# What does the surface of a bacterial Tox-ART-HYD1 domain ask of a nanobody?

What does the binder cover? It covers a compact patch of a bacterial Tox-ART-HYD1 domain-containing protein, where one face of a helix, two strands and the tail of the chain come together. The patch is mixed: a phenylalanine and an alanine offer grease, lysines and an arginine bring positive charge, acidic residues sit on the helix, and small serines and glycines leave the strand backbone exposed.

What is the binder? It is a nanobody, a single antibody domain that reaches its target mainly through three loops: CDR1, CDR2 and CDR3. Both chains are numbered sequentially as shown.

Target sequence: MGGDTGKQSLYHYTNEKGANGIFDSNQLNPSLKANNPKDVRYGDGQYLSDIAPETKTPAQLAKQFINVPNKYKYTHYVEIDVSGLEVIKGRDGVFVIPNETALDLIGRIVRSGKVGGK

Starting design: QVKLEESGGGSVQTGGSLRLTCAASGRTSDIFVFGWFRQAPGKEREFVSGIIVDLGKTGYADSVKGRFTISRDNAKNTVDLQMNSLKPEDTAIYYCAADFAFYGNWGAENFKYWGQGTQVTVSS

Folding the sequences together gives this model.
């Protein structure tokens, strides 16, 4: 992880089913306000975080992201190279790539794994 | 830390079958990916097959597709490699490998934990 290499990466947190879908398609679907107005607070797009998966538990991530501890929603991560994309900070720990369609991840997946792994 | 132990190696004639098992112990709940690699004398270690644990996604080297099948038993923390239609070219030491992350490819450099290896010998 080096800011001086020109690389920029952020993390998408999801459950097992979501991670499976990402690997099946090499795409990250946007969160759309029409589908989930309470959770899509910073516009339609791909929601990401700068919180590293090694630093928090799934329950801590859920408390951070949706203010309700939940050990099942954020069990997996995909680290995504966002170089060249428009990334807007929503709040501490929450970023969005404004987008109404799926984001192509070919060439952008840095790594993936389980939250809490090393 | 993770410890990996292979079993099921042995000798078989061309056309035979063997089933290798890799048993994991230690921090097994954090394992995200397993791989099988092999190394024949005087050759570099090469990828054989791999599995992303929770997702069930598998990969195979072209030389073993259709003959080898990787599978996982979550309850036992084991990964098996069923090897059918064996050829003399499959003769090698087979190694189980594991890691906590998948880096988008099956390169051996991406795996932190390795077993001691089990010998597979296929005679004509």
């Amino acid at each position: 992880m080096g800011g001086d290499t020109g690389k920029q990466s952020l993390y998408h947190y999801t459950n097992e089913k979501g991670a499976n879908g990402i690997f099946d398609s090499n795409q990250l679907n946007p969160s759309l306000k029409a589908n989930n107005p309470k959770d899509v607070r910073y516009g339609d797009g791909q929601y990401l975080s700068d919180i590293a998966p090694e630093t928090k538990t799934p329950a801590q991530l859920a408390k951070q992201f949706i203010n309700v501890p939940n050990k099942y929603k954020y069990t997996h991560y995909v680290e995504i190279d966002v170089s060249g994309l428009e990334v807007i900070k929503g709040r501490d720990g929450v970023f969005v790539i404004p987008n109404e369609t799926a984001l192509d991840l070919i060439g952008r997946i840095v790594r993936s794994g389980k939250v809490g792994g090393k | 830390q993770v410890k990996l132990e292979e079993s099921g190696g042995g000798s078989v004639q061309t056309g035979g079958s063997l089933r290798l098992t890799c048993a994991a112990s230690g921090r097994t709940s954090d394992i995200f990916v397993f791989g099988w690699f092999r190394q024949a004398p005087g050759k570099e270690r090469e990828f054989v097959s791999g599995i992303i644990v929770d997702l069930g996604k598998t990969g195979y080297a072209d030389s073993v597709k259709g003959r080898f099948t990787i599978s996982r038993d979550n309850a036992k923390n084991t990964v098996d490699l069923q090897m059918n239609s064996l050829k003399p070219e499959d003769t090698a030491i087979y190694y189980c490998a594991a890691d906590f992350a998948f880096y988008g490819n099956w390169g051996a450099e991406n795996f932190k934990y390795w077993g001691q290896g089990t010998q597979v010998t296929v005679s004509s």

How firm is the evidence? Every structure here, and every gain, loss or null result, is a computed estimate rather than a measurement.

Where do the loops sit at the start? CDR2 lies over the target's helix at A19, N20, F23 and D24, and reaches the strand residues H76 and K114. CDR1 runs along S112, G113 and K114 towards the tail. CDR3 covers F23, R111, S112 and K118. The starting design is the first current lead.

## CDR2 between the strands and the helix: D54 and L55

Is D54L likely to be harmful to binding? In the starting design, the binder's D54 hydrogen-bonds to the target's H76 and forms a salt bridge with K114.

Result: Yes, the prediction is a large decline, and D54 stays. The model no longer places L54 with confidence, so its contacts cannot be read. A likely reason is that leucine has no charge with which to answer K114.

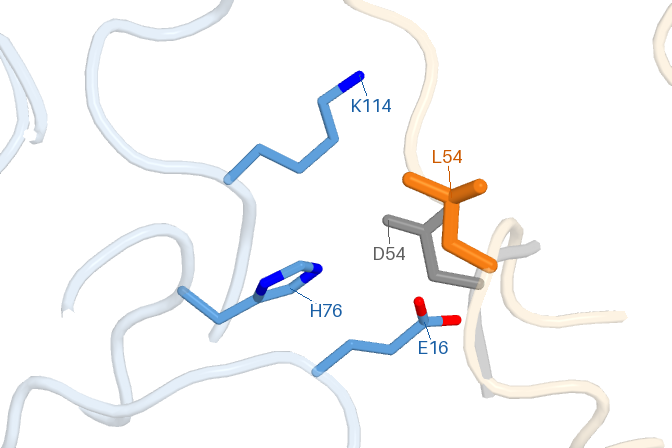
Close-up of D54L, with the old side chain in gray, the new one in orange and the target's E16, H76 and K114 in blue. Throughout, dashed lines are the polar contacts of just the one model drawn; some don't hold up in repeat predictions, and the text doesn't count them.

Does L55F impair binding of this binder to the target? The binder's L55 rests on A19, N20 and F23 of the target's helix.

Result: No, binding is predicted to improve, and F55 joins the current lead. It covers the same three residues, while F100 in CDR3 loses its packing on K118. The gain may come from a larger, aromatic side chain filling more of this greasy spot.

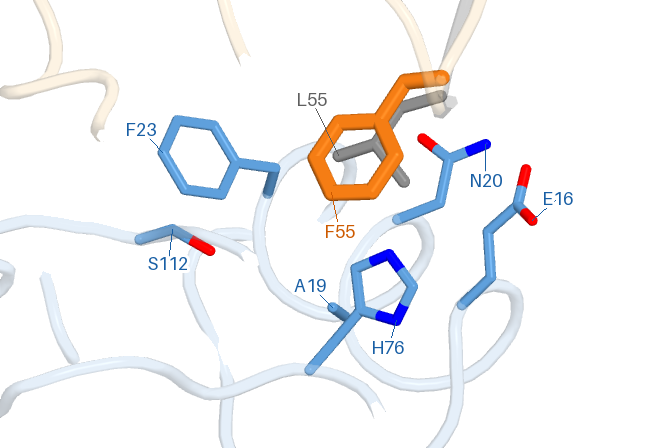
Close-up of L55F, with the target's E16, A19, N20, F23, H76 and S112.

## CDR3 near the tail: F100

How should F100I be classed: enhancing, neutral or detrimental? In the current lead, F100 makes only slight contact with the target's Y77, S112, G113 and K114.

Result: Enhancing, by prediction, and I100 is carried forward. The new side chain lies against K118. Isoleucine is smaller than phenylalanine yet still greasy, which may suit the carbon chain of that lysine.

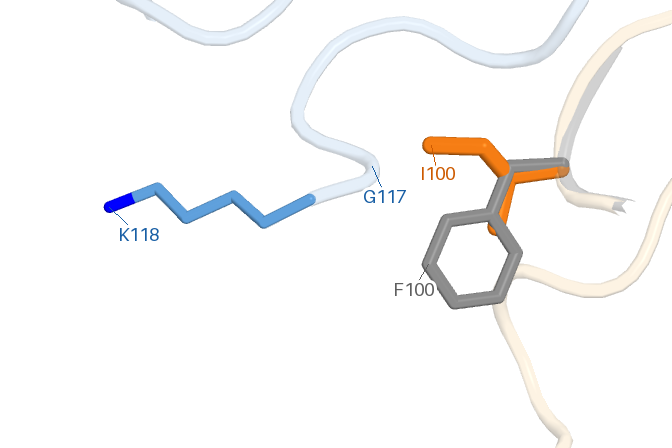
Close-up of F100I, with the target's G117 and K118.

## CDR1 and CDR2 together: F32 and F55

If we introduce F32L+F55Y, should we expect the binder to improve? F32 packs on the target's S112 and G113, and F55 covers A19, N20 and F23.

Result: No, a decline is expected, and the current lead keeps both phenylalanines. L32 now packs on S112 alone. Y55 holds its helix contacts and adds H76 and a hydrogen bond to S112, but K57 loses its hydrogen bond to N20 and A101 its packing on R111. The smaller reach of L32 may contribute, though the pair cannot be separated here.

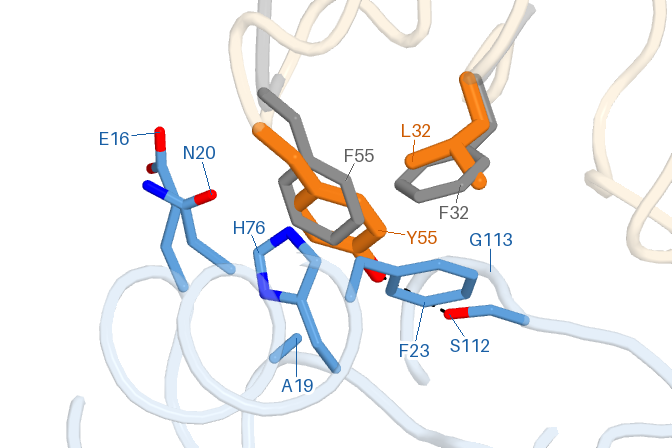
Close-up of F32L+F55Y, with the target's E16, A19, N20, F23, H76, S112 and G113.

## CDR2 and CDR3 around F23: K57 and F102

Is K57R+F102L likely to be harmful to binding? K57 hydrogen-bonds to the target's N20 and pairs with the acidic D24. F102 packs on F23 and shares a backbone-to-backbone hydrogen bond with S112.

Result: Yes, the design is predicted to be much weaker, and neither replacement is kept. Yet R57 preserves both polar contacts and adds packing on F23, L102 retains its listed contacts, and G104 gains a backbone hydrogen bond with V110. The contacts do not explain the drop, and this design alone cannot say which replacement causes it.

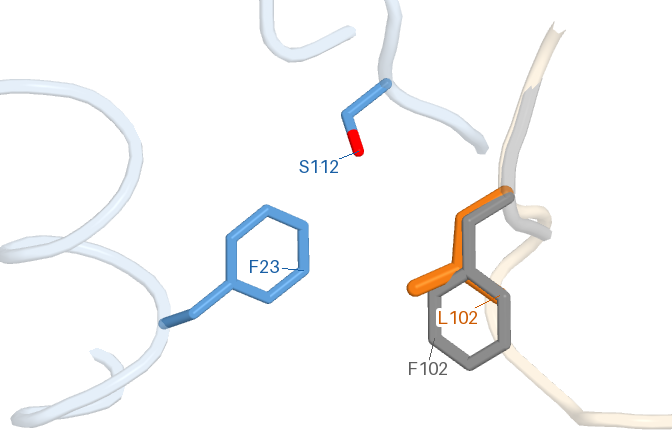
Close-up of F102L from the paired design, with the target's F23 and S112.

## CDR2 on the helix: F55

Does F55N impair binding of this binder to the target? F55 is the side chain lying across A19, N20 and F23.

Result: Yes, severely, according to the prediction, and F55 remains. The model gives no reliable position for N55. Asparagine is small and polar, so it probably cannot replace the greasy cover over F23.

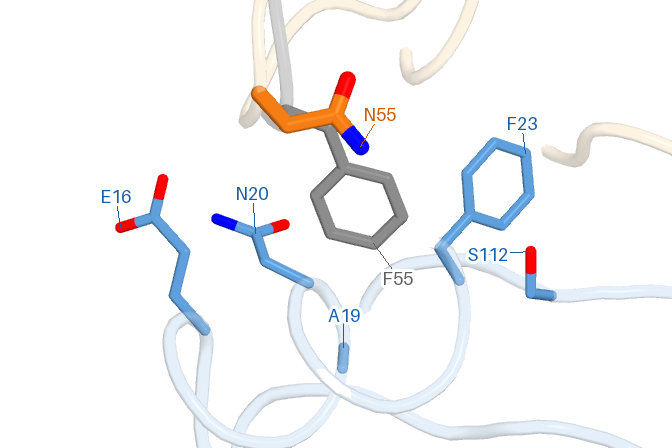
Close-up of F55N, with the target's E16, A19, N20, F23 and S112.

## CDR1 on the strand: F32

How should F32N be classed: enhancing, neutral or detrimental? F32 packs on the target's S112 and G113.

Result: Strongly detrimental, by prediction, so F32 stays in the current lead. N32 has no trustworthy placement in the model. The loss of a broad aromatic surface is a plausible cause.

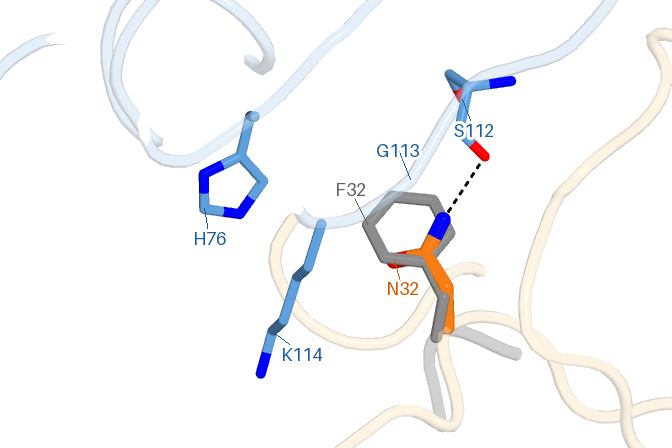
Close-up of F32N, with the target's H76, S112, G113 and K114.

## CDR3 at its centre: F102 and A101

If we introduce F102L by itself, should we expect the binder to improve? F102 packs on the target's F23, and its backbone bonds to that of S112.

Result: No, a large decline is expected, and F102 is retained. The backbone hydrogen bond survives, but the packing on F23 is gone. Leucine lacks an aromatic ring, which may leave F23 poorly covered. Here F102L is isolated, so it is damaging by itself in the predictions.

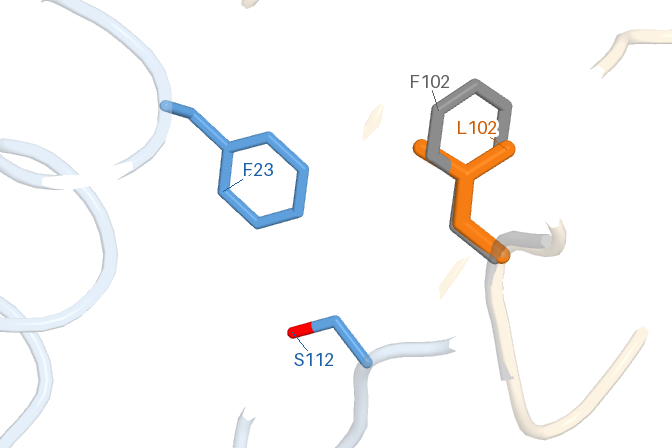
Close-up of F102L, with the target's F23 and S112.

Is A101L likely to be harmful to binding? The binder's small A101 packs on the target's R111.

Result: Yes, a steep loss is predicted, and the current lead is unchanged. L101 cannot be placed confidently. Leucine is much bulkier than alanine, so crowding is a reasonable suspicion, though no contact demonstrates it.

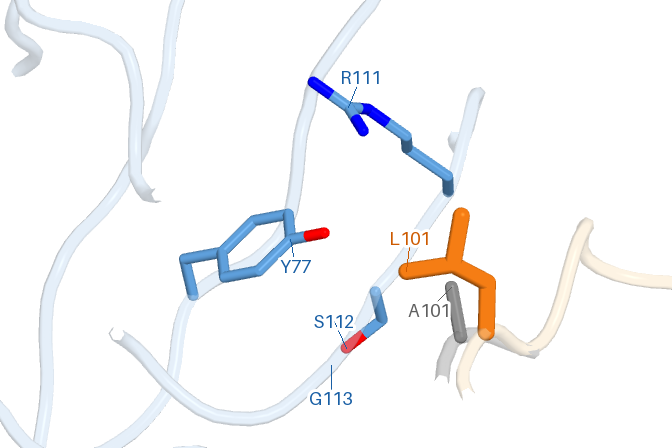
Close-up of A101L, with the target's Y77, R111, S112 and G113.

## CDR1 and CDR3 together: F32 and F102

Does F32Y+F102Q impair binding of this binder to the target? F32 packs on S112 and G113. F102 packs on F23 and keeps its backbone hydrogen bond with S112.

Result: Yes, the predicted harm is large, and both phenylalanines stay. Neither new side chain has a dependable position. Q102 is polar and offers no ring to F23, which may matter, but the share due to Y32 is unknown.

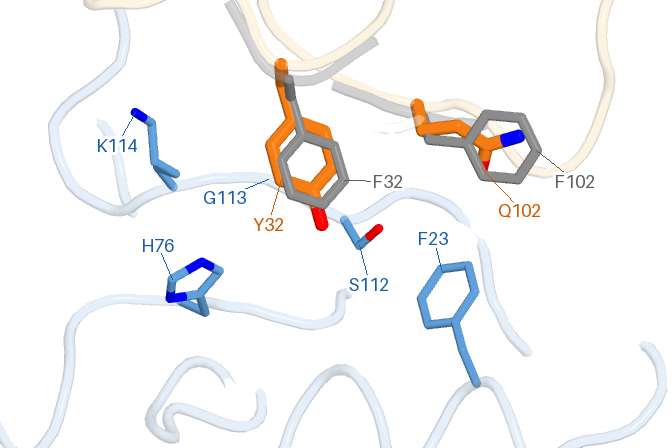
Close-up of F32Y+F102Q, with the target's F23, H76, S112, G113 and K114.

## CDR2 beside the acidic helix residue: K57

How should K57R be classed by itself: enhancing, neutral or detrimental? K57 hydrogen-bonds to N20 and forms a salt bridge with D24.

Result: Enhancing, by prediction, and R57 enters the current lead. It keeps both contacts and adds packing on F23, while F32 gains packing on K114. Arginine keeps the positive charge that D24 calls for and has a larger flat end group, a likely source of the extra contact.

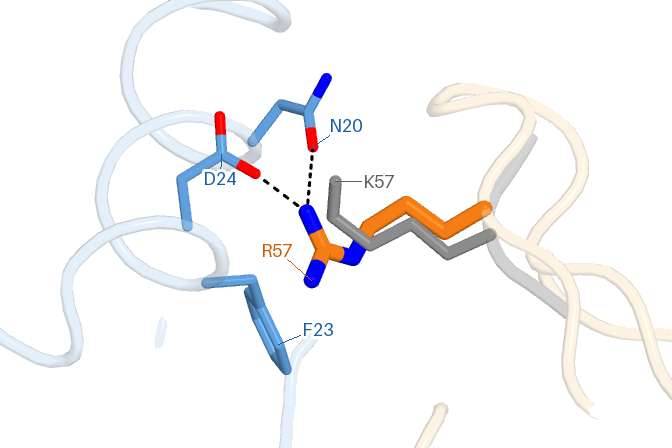
Close-up of K57R, with the target's N20, F23 and D24.

## CDR1 by the glycines: D30 and F34

If we introduce D30Y+F34M, should we expect the binder to improve? D30 packs on the target's G117, and its side chain hydrogen-bonds to the backbone of K118. F34 has no steady contact with the target.

Result: Yes, improvement is expected, and both replacements are carried forward. Y30 now packs on G116 and G117, and M34 still has no steady contact. D54 loses its packing on H76 and comes near the like-charged E16, while A101 loses its packing on R111. Tyrosine's broad ring may suit the open glycine surface, but the gain belongs to the pair.

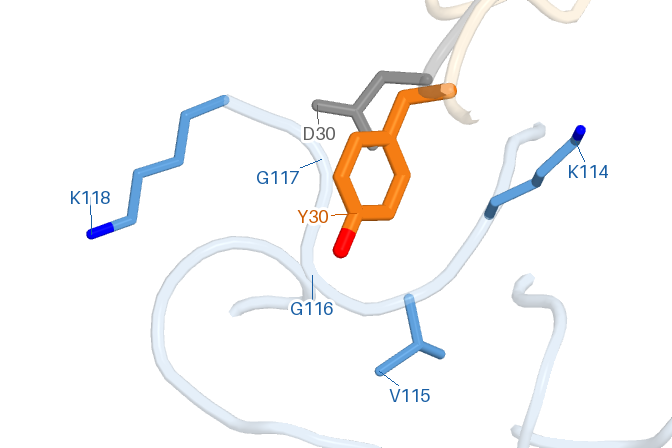
Close-up of D30Y, with the target's K114, V115, G116, G117 and K118.

## CDR1 and CDR3 at the strands: I31 and A101

Is I31M+A101L likely to be harmful to binding? I31 has only light contact with the target's K114, and A101 is similarly light against Y77, R111 and S112.

Result: Yes, a large loss is predicted, so I31 and A101 stay. M31 touches K114 no more firmly, although L101 packs on R111 and F55 gains H76. The added contacts do not explain the decline. A101L is also damaging when tried alone, so it may dominate here, but the effect of I31M remains open.

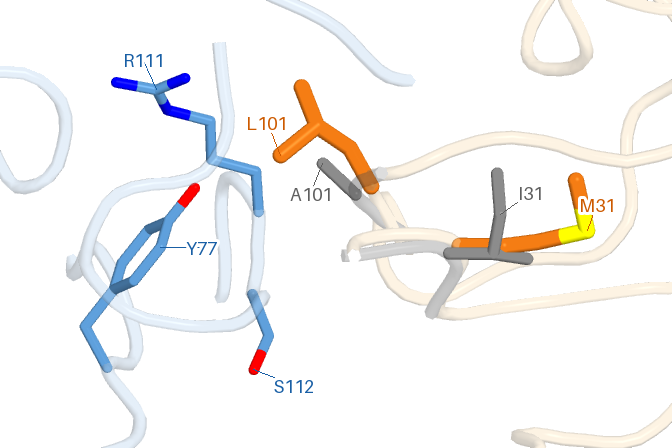
Close-up of I31M+A101L, with the target's Y77, R111 and S112.

## CDR1 on the strand: F32 and a polar ring

Does F32H impair binding of this binder to the target? F32 packs on S112 and G113.

Result: Yes, binding is predicted to weaken, and F32 stays. H32 keeps that packing and even gains a hydrogen bond to S112, while D54 no longer sits near E16. Histidine's ring is smaller and more polar, so the new bond may not repay the lost greasy surface.

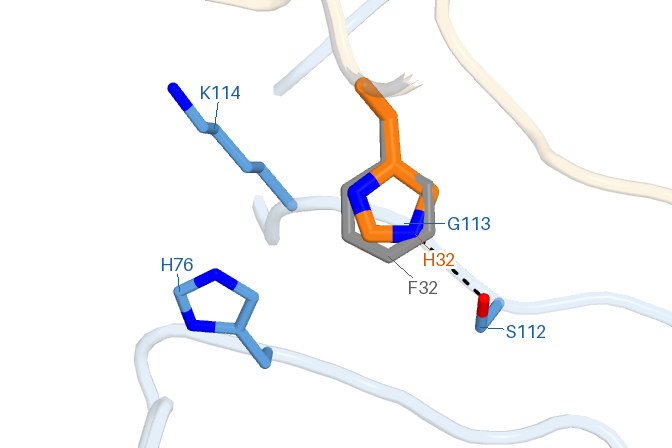
Close-up of F32H, with the target's H76, S112, G113 and K114.

## CDR3 over the arginine: Y103

How should Y103W be classed: enhancing, neutral or detrimental? Y103 packs on the target's R111.

Result: Neutral, by prediction, and the current lead keeps Y103. W103 still packs on R111 and also reaches V110. Both side chains are large and aromatic, which may be why they are interchangeable here.

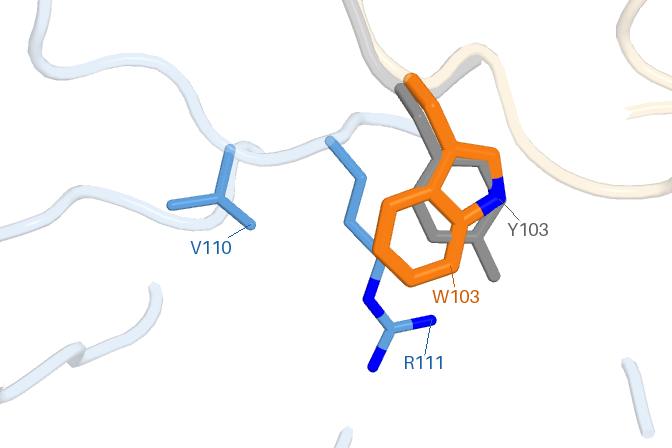
Close-up of Y103W, with the target's V110 and R111.

## CDR2 over the helix: I52 and F55

If we introduce I52V+F55P, should we expect the binder to improve? I52 packs on the target's F23, and F55 covers E16, A19, N20 and F23.

Result: No, a steep decline is expected, and neither replacement is kept. V52 has no steady contact, and P55 only grazes E16 and N20. Both side chains are smaller than those they replace, which probably uncovers F23, but their shares cannot be divided.

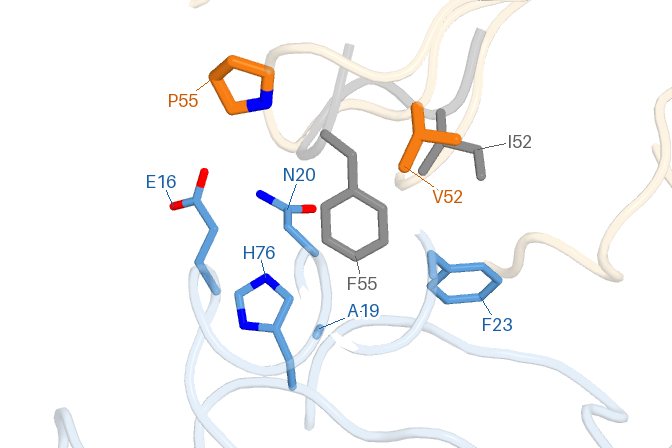
Close-up of I52V+F55P, with the target's E16, A19, N20, F23 and H76.

## The whole interface

Which design leads overall? It is the one carrying D30Y, F34M, L55F, K57R and F100I, predicted to be far better than the starting design.

Final design: QVKLEESGGGSVQTGGSLRLTCAASGRTSYIFVMGWFRQAPGKEREFVSGIIVDFGRTGYADSVKGRFTISRDNAKNTVDLQMNSLKPEDTAIYYCAADIAFYGNWGAENFKYWGQGTQVTVSS

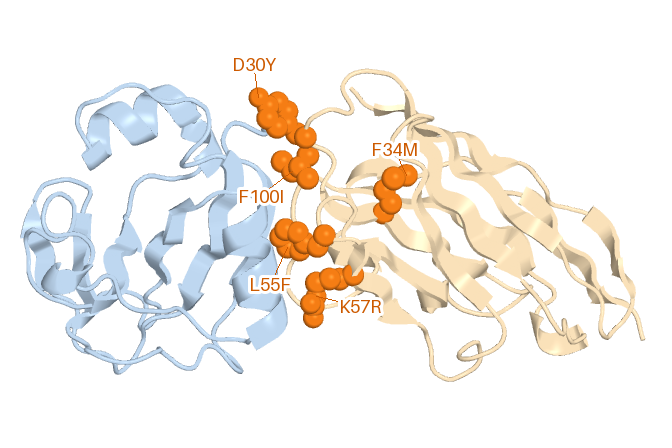
The whole final complex, with the target in pale blue, the binder in pale orange and the side chains that differ from the start as orange spheres.

## What does this target want from a binder?

Where does it want grease? The predictions favor an aromatic cover over the helix around F23. At position 55, phenylalanine is preferred to leucine, and asparagine fares badly; tyrosine and proline also appear in losing designs, but only beside other replacements. F102 should stay aromatic, since leucine alone is costly. I52 adds packing on F23 and is best left in place.

Where does it want charge? An acidic D54 suits K114 and H76, and its one tested replacement, leucine, does badly. A positive side chain at 57 suits D24, with arginine favored over lysine.

What suits the strand and the tail? F32 is the safest choice over S112 and G113: asparagine and histidine each lose, and leucine and tyrosine appear only in losing pairs. Y103 can be tyrosine or tryptophan over R111. I100 suits K118. Y30 fits the glycines, though its benefit is not separated from that of M34.

What should be avoided? The predictions warn against bulk at A101, small or polar side chains facing F23, and loss of the charge at D54. They also caution against counting contacts alone, since several designs gain a contact and still decline.